Edits to a nanobody against a putative lactose-specific phosphotransferase enzyme IIA component

The target was a putative lactose-specific phosphotransferase enzyme IIA component from Amygdalobacter.

Target sequence: MDDLELIFCQIIAQAGTAKSNYIEAMRCAREADFAKAESLINEANPAFMKAHEAHRELLVKEADGEKIPFSLLLMHAEDQLNSAEIFKTISEETLATMCTLLAKK

Starting nanobody, numbered sequentially along the chain: QVQLQESGGGLVQAGGSLRLSCAASGTLTLLSLTGWYRQAPGKQREWVAGIAKTGLTDYADFVKGRFTISRDNAKNTVFLQMNSLKPEDTAVYYCNRFDLRNPDEESPWGKGTQVTVSS

Folding the sequences together gives this model.
């Protein structure tokens, strides 16, 4: 596996782990297990940051003049990272929204 | 235990502005909301506005468009900017922290800060 493919796989693996935890956090929040929901977001954040660090390596290589070839694996890596970022935001805003709704009662 | 201290109240003419401050101790979590509440004589305490750790804000309908809640993270302070004040805004204003983990348990209420709006 070449260095670029290792980077792509790292992004996919770490983003997938983060995404699964963000989604599960929202399911726990629906069941009012808020402590577990927060714990899952806190577990997801390091994996999300590792996916971003791996993606940053691609940006550095491109800035240094290396051509990053298109491939389905690269597209999947970009796709998974973006998806994980979306679910990070949604999971955090879901908890914030529940705070505003329950505090008003 | 989180301790919250309100300040910035006073007497102001209708149409005027005041800025309330809520100095807080303790750590915000994703489960926390800092809120402003008010209580007029003979009425129940009512929620006015809240701000979550994410920066999400929400407002009671009776103050939307006139009041703005904000936070200075460096100073751990939450503000309520009150514009276009009306006599019906006259109340003691309190800040408090809500936590999803313990929705029926709140930080002790402070003395509040009196806001009086004259016509």
């Amino acid at each position: 596996m070449d260095d670029l493919e290792l980077i792509f796989c790292q992004i996919i693996a770490q983003a997938g782990t983060a995404k699964s935890n963000y989604i599960e956090a929202m399911r726990c929040a629906r069941e009012a297990d808020f402590a577990k929901a927060e714990s899952l977001i806190n577990e997801a954040n390091p994996a999300f940051m590792k996916a971003h660090e791996a993606h940053r390596e691609l940006l550095v290589k491109e800035a240094d003049g290396e051509k990053i070839p298109f491939s389905l694996l690269l597209m999947h890596a970009e796709d998974q990272l973006n998806s994980a970022e979306i679910f990070k935001t949604i999971s955090e805003e879901t908890l914030a929204t529940m705070c505003t709704l329950l505090a008003k009662k | 235990q989180v301790q919250l201290q309100e300040s910035g109240g006073g007497l102001v003419q209708a149409g005027g502005s005041l800025r309330l401050s809520c100095a807080a101790s303790g750590t915000l979590t994703l489960l926390s909301l800092t809120g402003w509440y008010r209580q007029a004589p003979g009425k129940q305490r009512e929620w006015v506005a809240g701000i979550a750790k994410t920066g999400l804000t929400d407002y009671a309908d009776f103050v939307k468009g006139r009041f703005t809640i904000s936070r200075d993270n460096a100073k751990n302070t939450v503000f309520l900017q009150m514009n276009s004040l009306k006599p019906e805004d006259t109340a003691v204003y309190y800040c408090n922290r809500f936590d999803l983990r313990n929705p029926d348990e709140e930080s002790p209420w402070g003395k509040g800060t009196q806001v009086t709006v004259s016509s």

Every structure and every effect on binding described here came from computation rather than experiment.

The first round put glutamate in place of Phe98, a CDR3 residue whose ring rested against the target's Cys99, Leu102 and Ala103. Relative to the starting design, the edit was predicted to strongly disfavor complex formation, and it was dropped. The nanobody could no longer be placed on the target with confidence. Those three target side chains form a nonpolar patch, where a carboxylate would probably give up its surrounding water and find no partner in return.

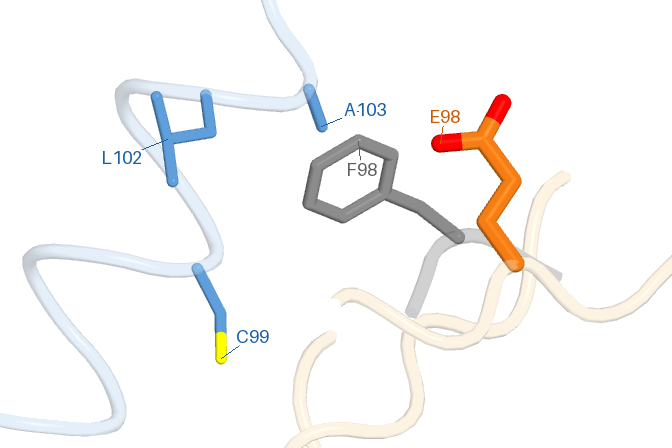
Glutamate (orange) in place of the binder's Phe98 (gray), with the target's Cys99, Leu102 and Ala103 in blue. The close-ups each come from a single predicted structure, whose polar contacts are dashed; the discussion ignores those that don't recur across predictions.

The second round put tyrosine in place of Lys53, a CDR2 residue with no consistent hold on the target. With tyrosine installed, the nanobody was expected to be a superior binder, and this became the best design so far. Tyr53 made no lasting contact either, although the binder's Leu33 now reached the target's Ala103. Any benefit was probably indirect, perhaps through the way the loops sat, since the contacts did not explain it well.

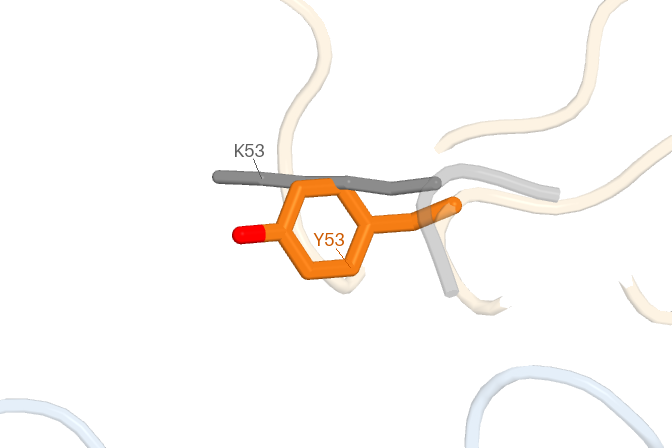
Tyrosine in place of the binder's Lys53, with no target residue near enough to be drawn.

Serine in place of Leu30 came next. This CDR1 leucine lay against the target's Glu38, Ile41 and Glu92. Against the best design so far, serine was predicted to lose heavily on binding, so leucine stayed. Ser30 formed a hydrogen bond to Glu38 but left Ile41 and Glu92. Elsewhere the binder's Tyr37, Trp47 and Tyr53 gained contacts, while its Thr54 lost the target's Glu93 and its Leu56 lost the target's Thr100. The new hydrogen bond apparently could not make up for the nonpolar surface that leucine had covered.

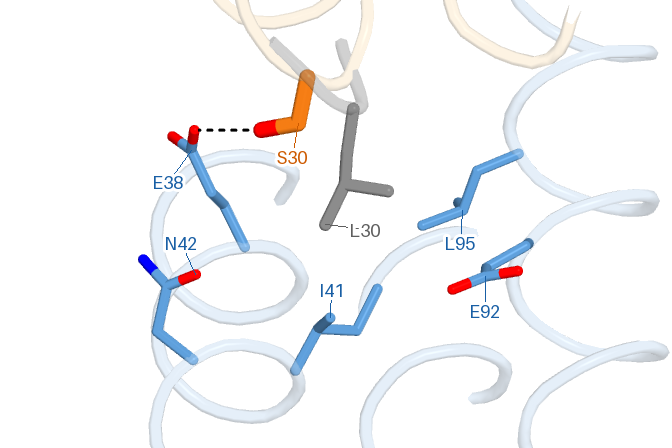
Serine in place of the binder's Leu30, near the target's Glu38, Ile41 and Glu92.

The fourth round tested tryptophan in place of Ser32, a CDR1 residue that only grazed the target's Cys99. The computed verdict on binding was neutral, and the edit was not kept. Despite its size, Trp32 had the same marginal contact with Cys99, which suggested that a side chain here pointed largely clear of the interface.

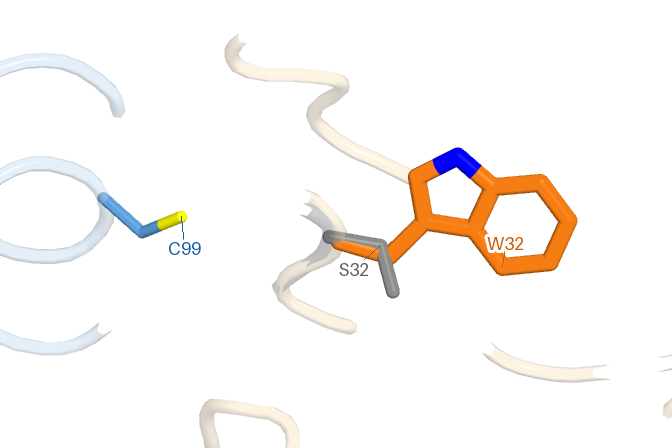
Tryptophan in place of the binder's Ser32, beside the target's Cys99.

The fifth round put tryptophan in place of Thr54. This CDR2 threonine sat against the target's Glu92, Glu93 and Ala96 and was hydrogen bonded to Glu93. Introduced into this binder, tryptophan was a major predicted setback for binding and was discarded. No reliable arrangement of the complex emerged. The indole ring was probably too large for a position so close to the target helix, and it also removed threonine's hydroxyl.

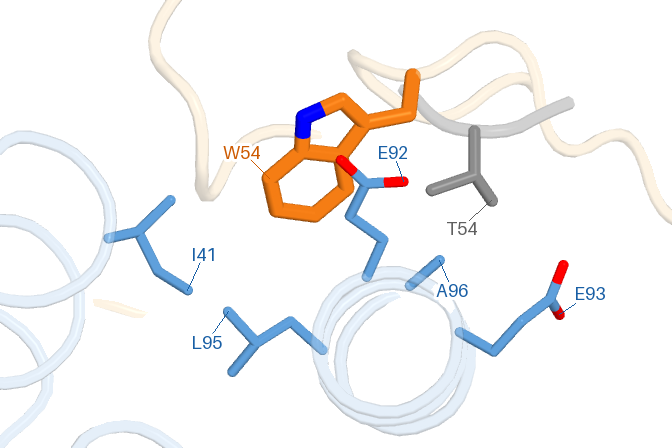
Tryptophan in place of the binder's Thr54, near the target's Glu92, Glu93 and Ala96.

Proline in place of Asp58 followed. The CDR2 aspartate touched the target's Thr100 and Lys104 and formed a salt bridge with the lysine. Relative to the best design so far, proline seemed in the model to leave complex formation about unaffected, and aspartate was retained. Pro58 kept only Thr100. The binder's Leu33 also lost the target's Ala103, and its Leu56 lost Thr97 and Thr100. The salt bridge therefore looked dispensable, as solvent-exposed ion pairs often are, though it was unclear why the other losses cost so little.

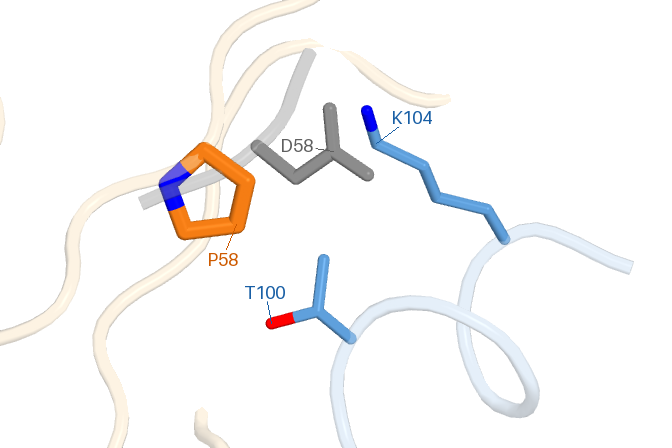
Proline in place of the binder's Asp58, with the target's Thr100 and Lys104.

The seventh round put phenylalanine in place of Thr29, a CDR1 residue that just brushed the target's Glu38. With phenylalanine installed, the nanobody was expected to be a far inferior binder, so the edit was dropped. Phe29 found no stable partner on the target. The binder's Tyr37 and Trp47 picked up the target's Ala103, but its Leu33 lost that residue and its Thr54 lost Glu93, hydrogen bond included. Changes this far from the edit suggested that the ring had shifted how the whole nanobody sat.

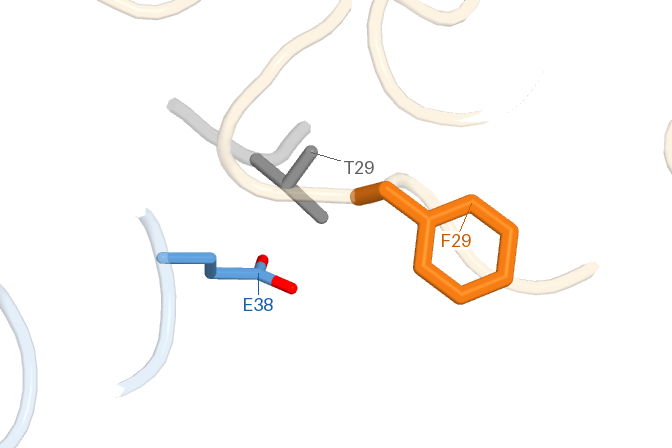
Phenylalanine in place of the binder's Thr29, near the target's Glu38.

In the eighth round the edit was tyrosine in place of Leu56, which lay in CDR2 across the target's Ala96, Thr97 and Thr100. Against the best design so far, tyrosine was predicted to lose on binding by a wide margin and was not carried forward. The modelled complex became too uncertain to read contacts from. A long, rigid ring probably could not settle on these short side chains as leucine had.

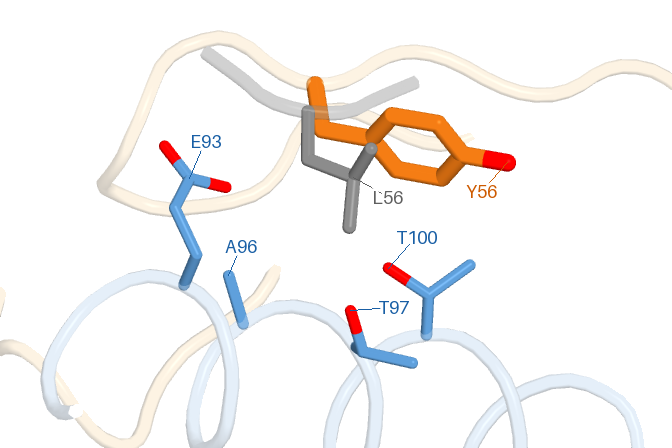
Tyrosine in place of the binder's Leu56, with the target's Glu93, Ala96, Thr97 and Thr100.

The ninth round tested tryptophan in place of Asp58, the binder residue that touched the target's Thr100 and paired with its Lys104. The computed verdict was a large loss in binding, and aspartate stayed. The model gave no trustworthy placement for this variant. Since proline had given up the same salt bridge at no clear cost, the bulk of tryptophan was a likelier cause than the missing charge.

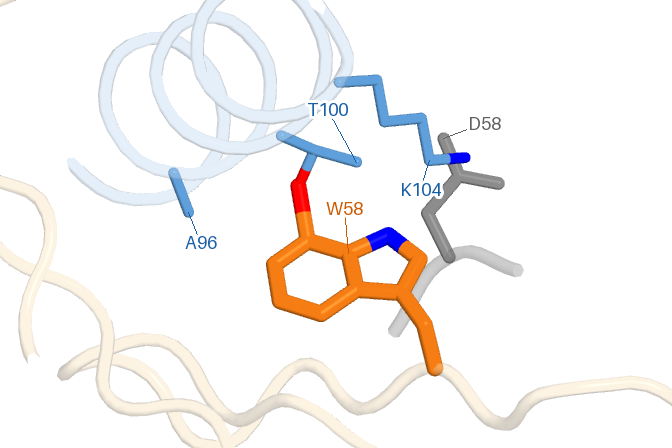
Tryptophan in place of the binder's Asp58, near the target's Ala96, Thr100 and Lys104.

The tenth round put valine in place of Leu56, the CDR2 residue spanning the target's Ala96, Thr97 and Thr100. Introduced into this binder, valine was a predicted setback for binding, though a milder one than tyrosine, and it was not kept. Val56 reached only Ala96. One carbon shorter and branched closer to the backbone, valine apparently fell short of both threonines. Together the two variants suggested that the site suited leucine's particular length and shape.

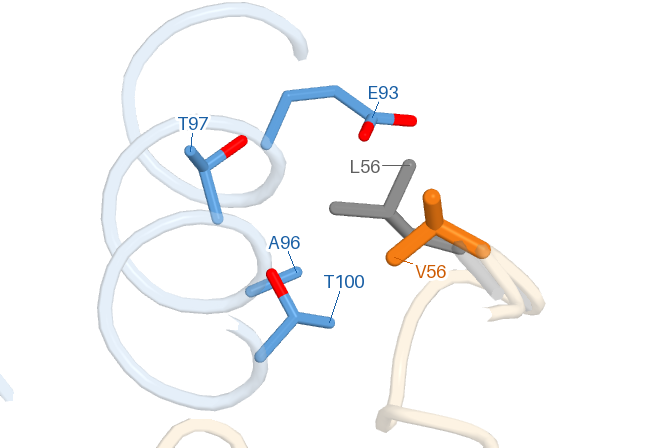
Valine in place of the binder's Leu56, with the target's Glu93, Ala96, Thr97 and Thr100.

Next came leucine in place of Phe98, the CDR3 ring covering the target's Cys99, Leu102 and Ala103. Relative to the best design so far, the edit was computed to strongly disfavor complex formation, and phenylalanine remained. As with glutamate, the binder's position on the target was left in doubt. Nonpolar character alone was apparently not enough, and the patch probably needed the broad, flat face of the ring.

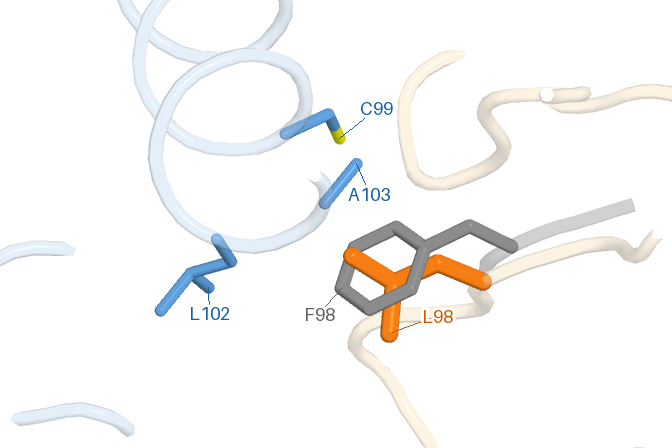
Leucine in place of the binder's Phe98, with the target's Cys99, Leu102 and Ala103.

The twelfth round put tyrosine in place of Leu100, a CDR3 residue nestled among the target's Phe34, Met98, Cys99 and Leu102. With tyrosine installed, the nanobody was expected to be a much poorer binder, and the edit was discarded. No dependable model of the complex resulted. The target residues form a hydrophobic hollow that probably had neither room for the ring nor a partner for its hydroxyl.

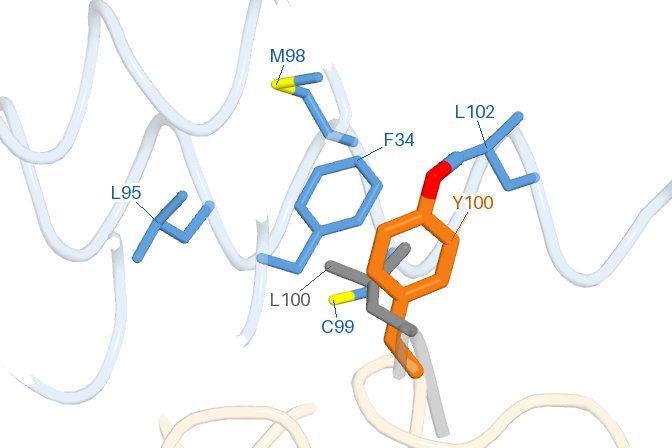
Tyrosine in place of the binder's Leu100, among the target's Phe34, Leu95, Met98, Cys99 and Leu102.

The thirteenth round put asparagine in place of Leu30, the CDR1 contact with the target's Glu38, Ile41 and Glu92. Against the best design so far, asparagine was predicted to lose badly on binding, so leucine stayed. This variant could not be docked convincingly. Asparagine is close to leucine in size but polar, so this result and the serine one both pointed to a need for nonpolar surface against Ile41 and the carbon stems of the two glutamates.

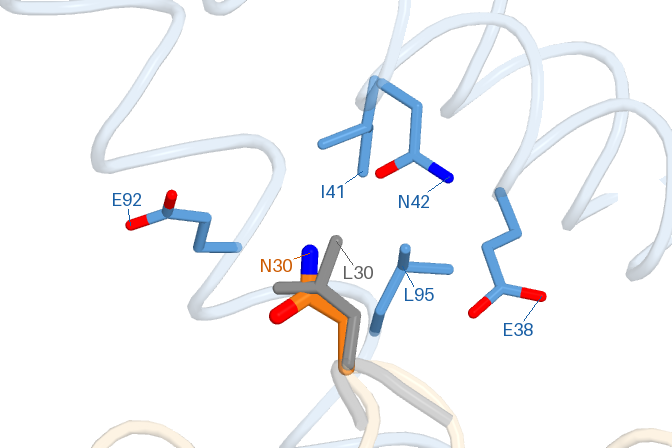
Asparagine in place of the binder's Leu30, near the target's Glu38, Ile41 and Glu92.

The fourteenth round tested glutamine in place of Ser32, the CDR1 residue at the fringe of the target's Cys99. The computed verdict was a gain in binding, and the variant, carrying both Tyr53 and Gln32, became the best design so far. Gln32 still only skimmed Cys99, and the binder's Leu100 lost its contact with the target's Leu102. The contacts did not account for the gain, and the neutral result with tryptophan argued against size alone.

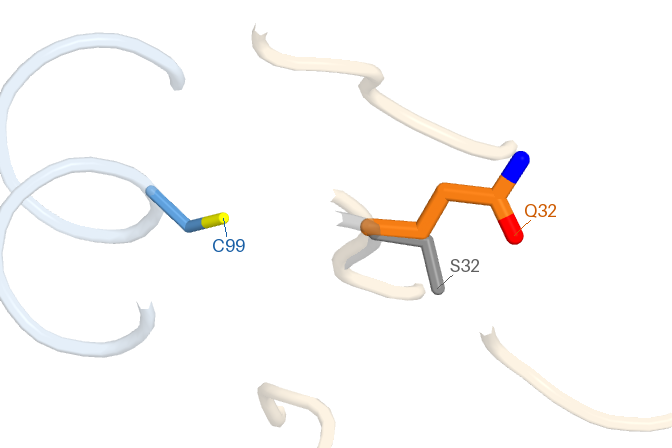
Glutamine in place of the binder's Ser32, beside the target's Cys99.

Glycine in place of Thr54 followed, at the CDR2 position that touched the target's Glu92, Glu93 and Ala96 and hydrogen bonded to Glu93. Introduced into this binder, glycine was a severe predicted setback for binding and was dropped. Gly54 held no regular contact with the target. The binder's Leu100 regained Leu102 but lost Leu95, and its Leu30 lost Glu38. Removing the side chain probably took away an anchor and may also have loosened the loop.

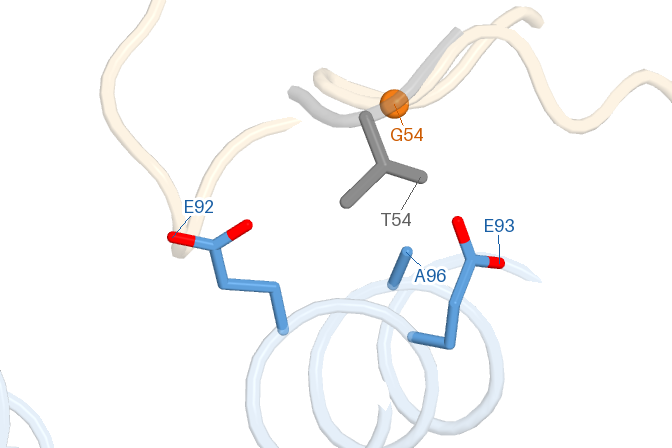
Glycine in place of the binder's Thr54, with the target's Glu92, Glu93 and Ala96.

The sixteenth round put valine in place of Thr54, exchanging a hydroxyl for a methyl group where the binder met the target's Glu92, Glu93 and Ala96. Relative to the best design so far, the edit was predicted to sharply disfavor complex formation, and threonine remained. Val54 touched only Glu92, while the binder's Leu30, Leu56 and Leu100 lost the target's Glu38, Thr100 and Leu95, respectively. Because valine has nearly the shape of threonine, the result implicated the hydroxyl and its bond to Glu93, which tryptophan and glycine had also removed.

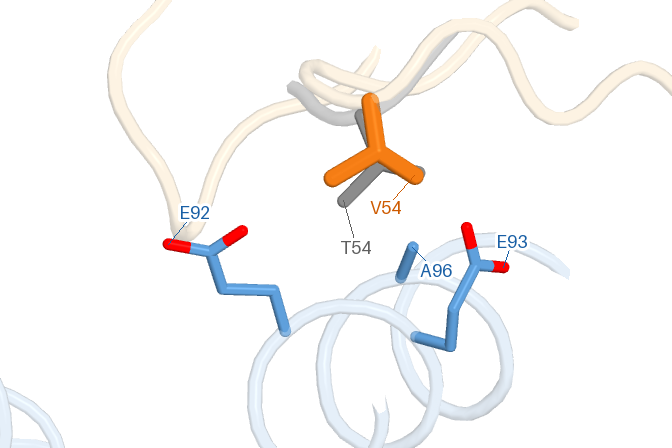
Valine in place of the binder's Thr54, with the target's Glu92, Glu93 and Ala96.

The seventeenth round put threonine in place of Leu31, a CDR1 residue lying against the target's Phe34, Glu38 and Leu95. With threonine installed, the nanobody was expected to be a superior binder, and the edit was kept. Thr31 held on to Phe34 and Glu38 but no longer reached Leu95. The binder's Arg101 gained contacts with the target's Phe34 and Ala35, so the smaller side chain may have made room for CDR3 to settle closer.

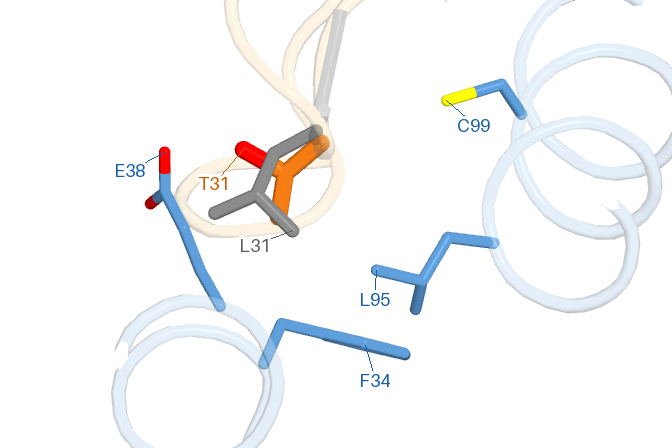
Threonine in place of the binder's Leu31, with the target's Phe34, Glu38, Leu95 and Cys99.

That variant was the best design overall. It carried tyrosine in place of Lys53, glutamine in place of Ser32 and threonine in place of Leu31. It was predicted to bind far better than the starting nanobody, and its interface was modelled with confidence.

Final sequence: QVQLQESGGGLVQAGGSLRLSCAASGTLTLTQLTGWYRQAPGKQREWVAGIAYTGLTDYADFVKGRFTISRDNAKNTVFLQMNSLKPEDTAVYYCNRFDLRNPDEESPWGKGTQVTVSS

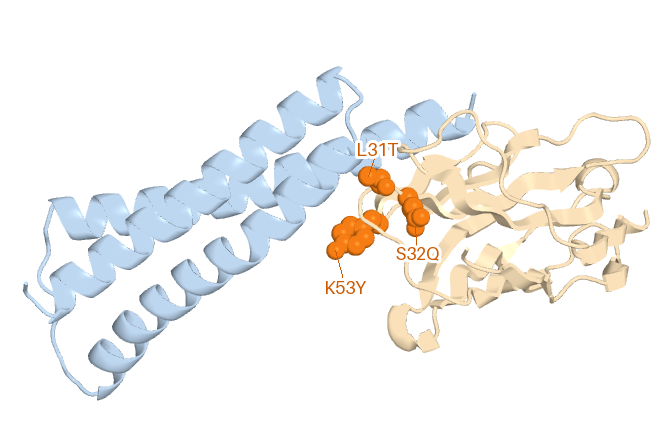
The whole final complex, with the target in pale blue, the binder in pale orange and the side chains that differ from the start as orange spheres.

On this helical face of the target, the predictions favored closely fitted nonpolar side chains at four binder positions: an aromatic Phe98 over Cys99, Leu102 and Ala103; Leu100 in the hollow of Phe34, Leu95, Met98 and Cys99; Leu30 against Ile41; and Leu56 across Ala96, Thr97 and Thr100. They also favored a small hydroxyl-bearing side chain at binder position 54, bonded to the target's Glu93. The binder's salt bridge from Asp58 to Lys104 appeared optional, while the one from Arg101 to Glu38 was present at both start and finish but never tested.

The predicted gains came from around these anchors, with a smaller threonine at binder position 31, glutamine at 32 and tyrosine at 53, the last two hardly meeting the target at all. The predictions argued against large aromatic rings at binder positions 29, 54, 56, 58 and 100, polar side chains at 30 and 98, smaller nonpolar ones at 56 and 98, and loss of the hydroxyl at 54.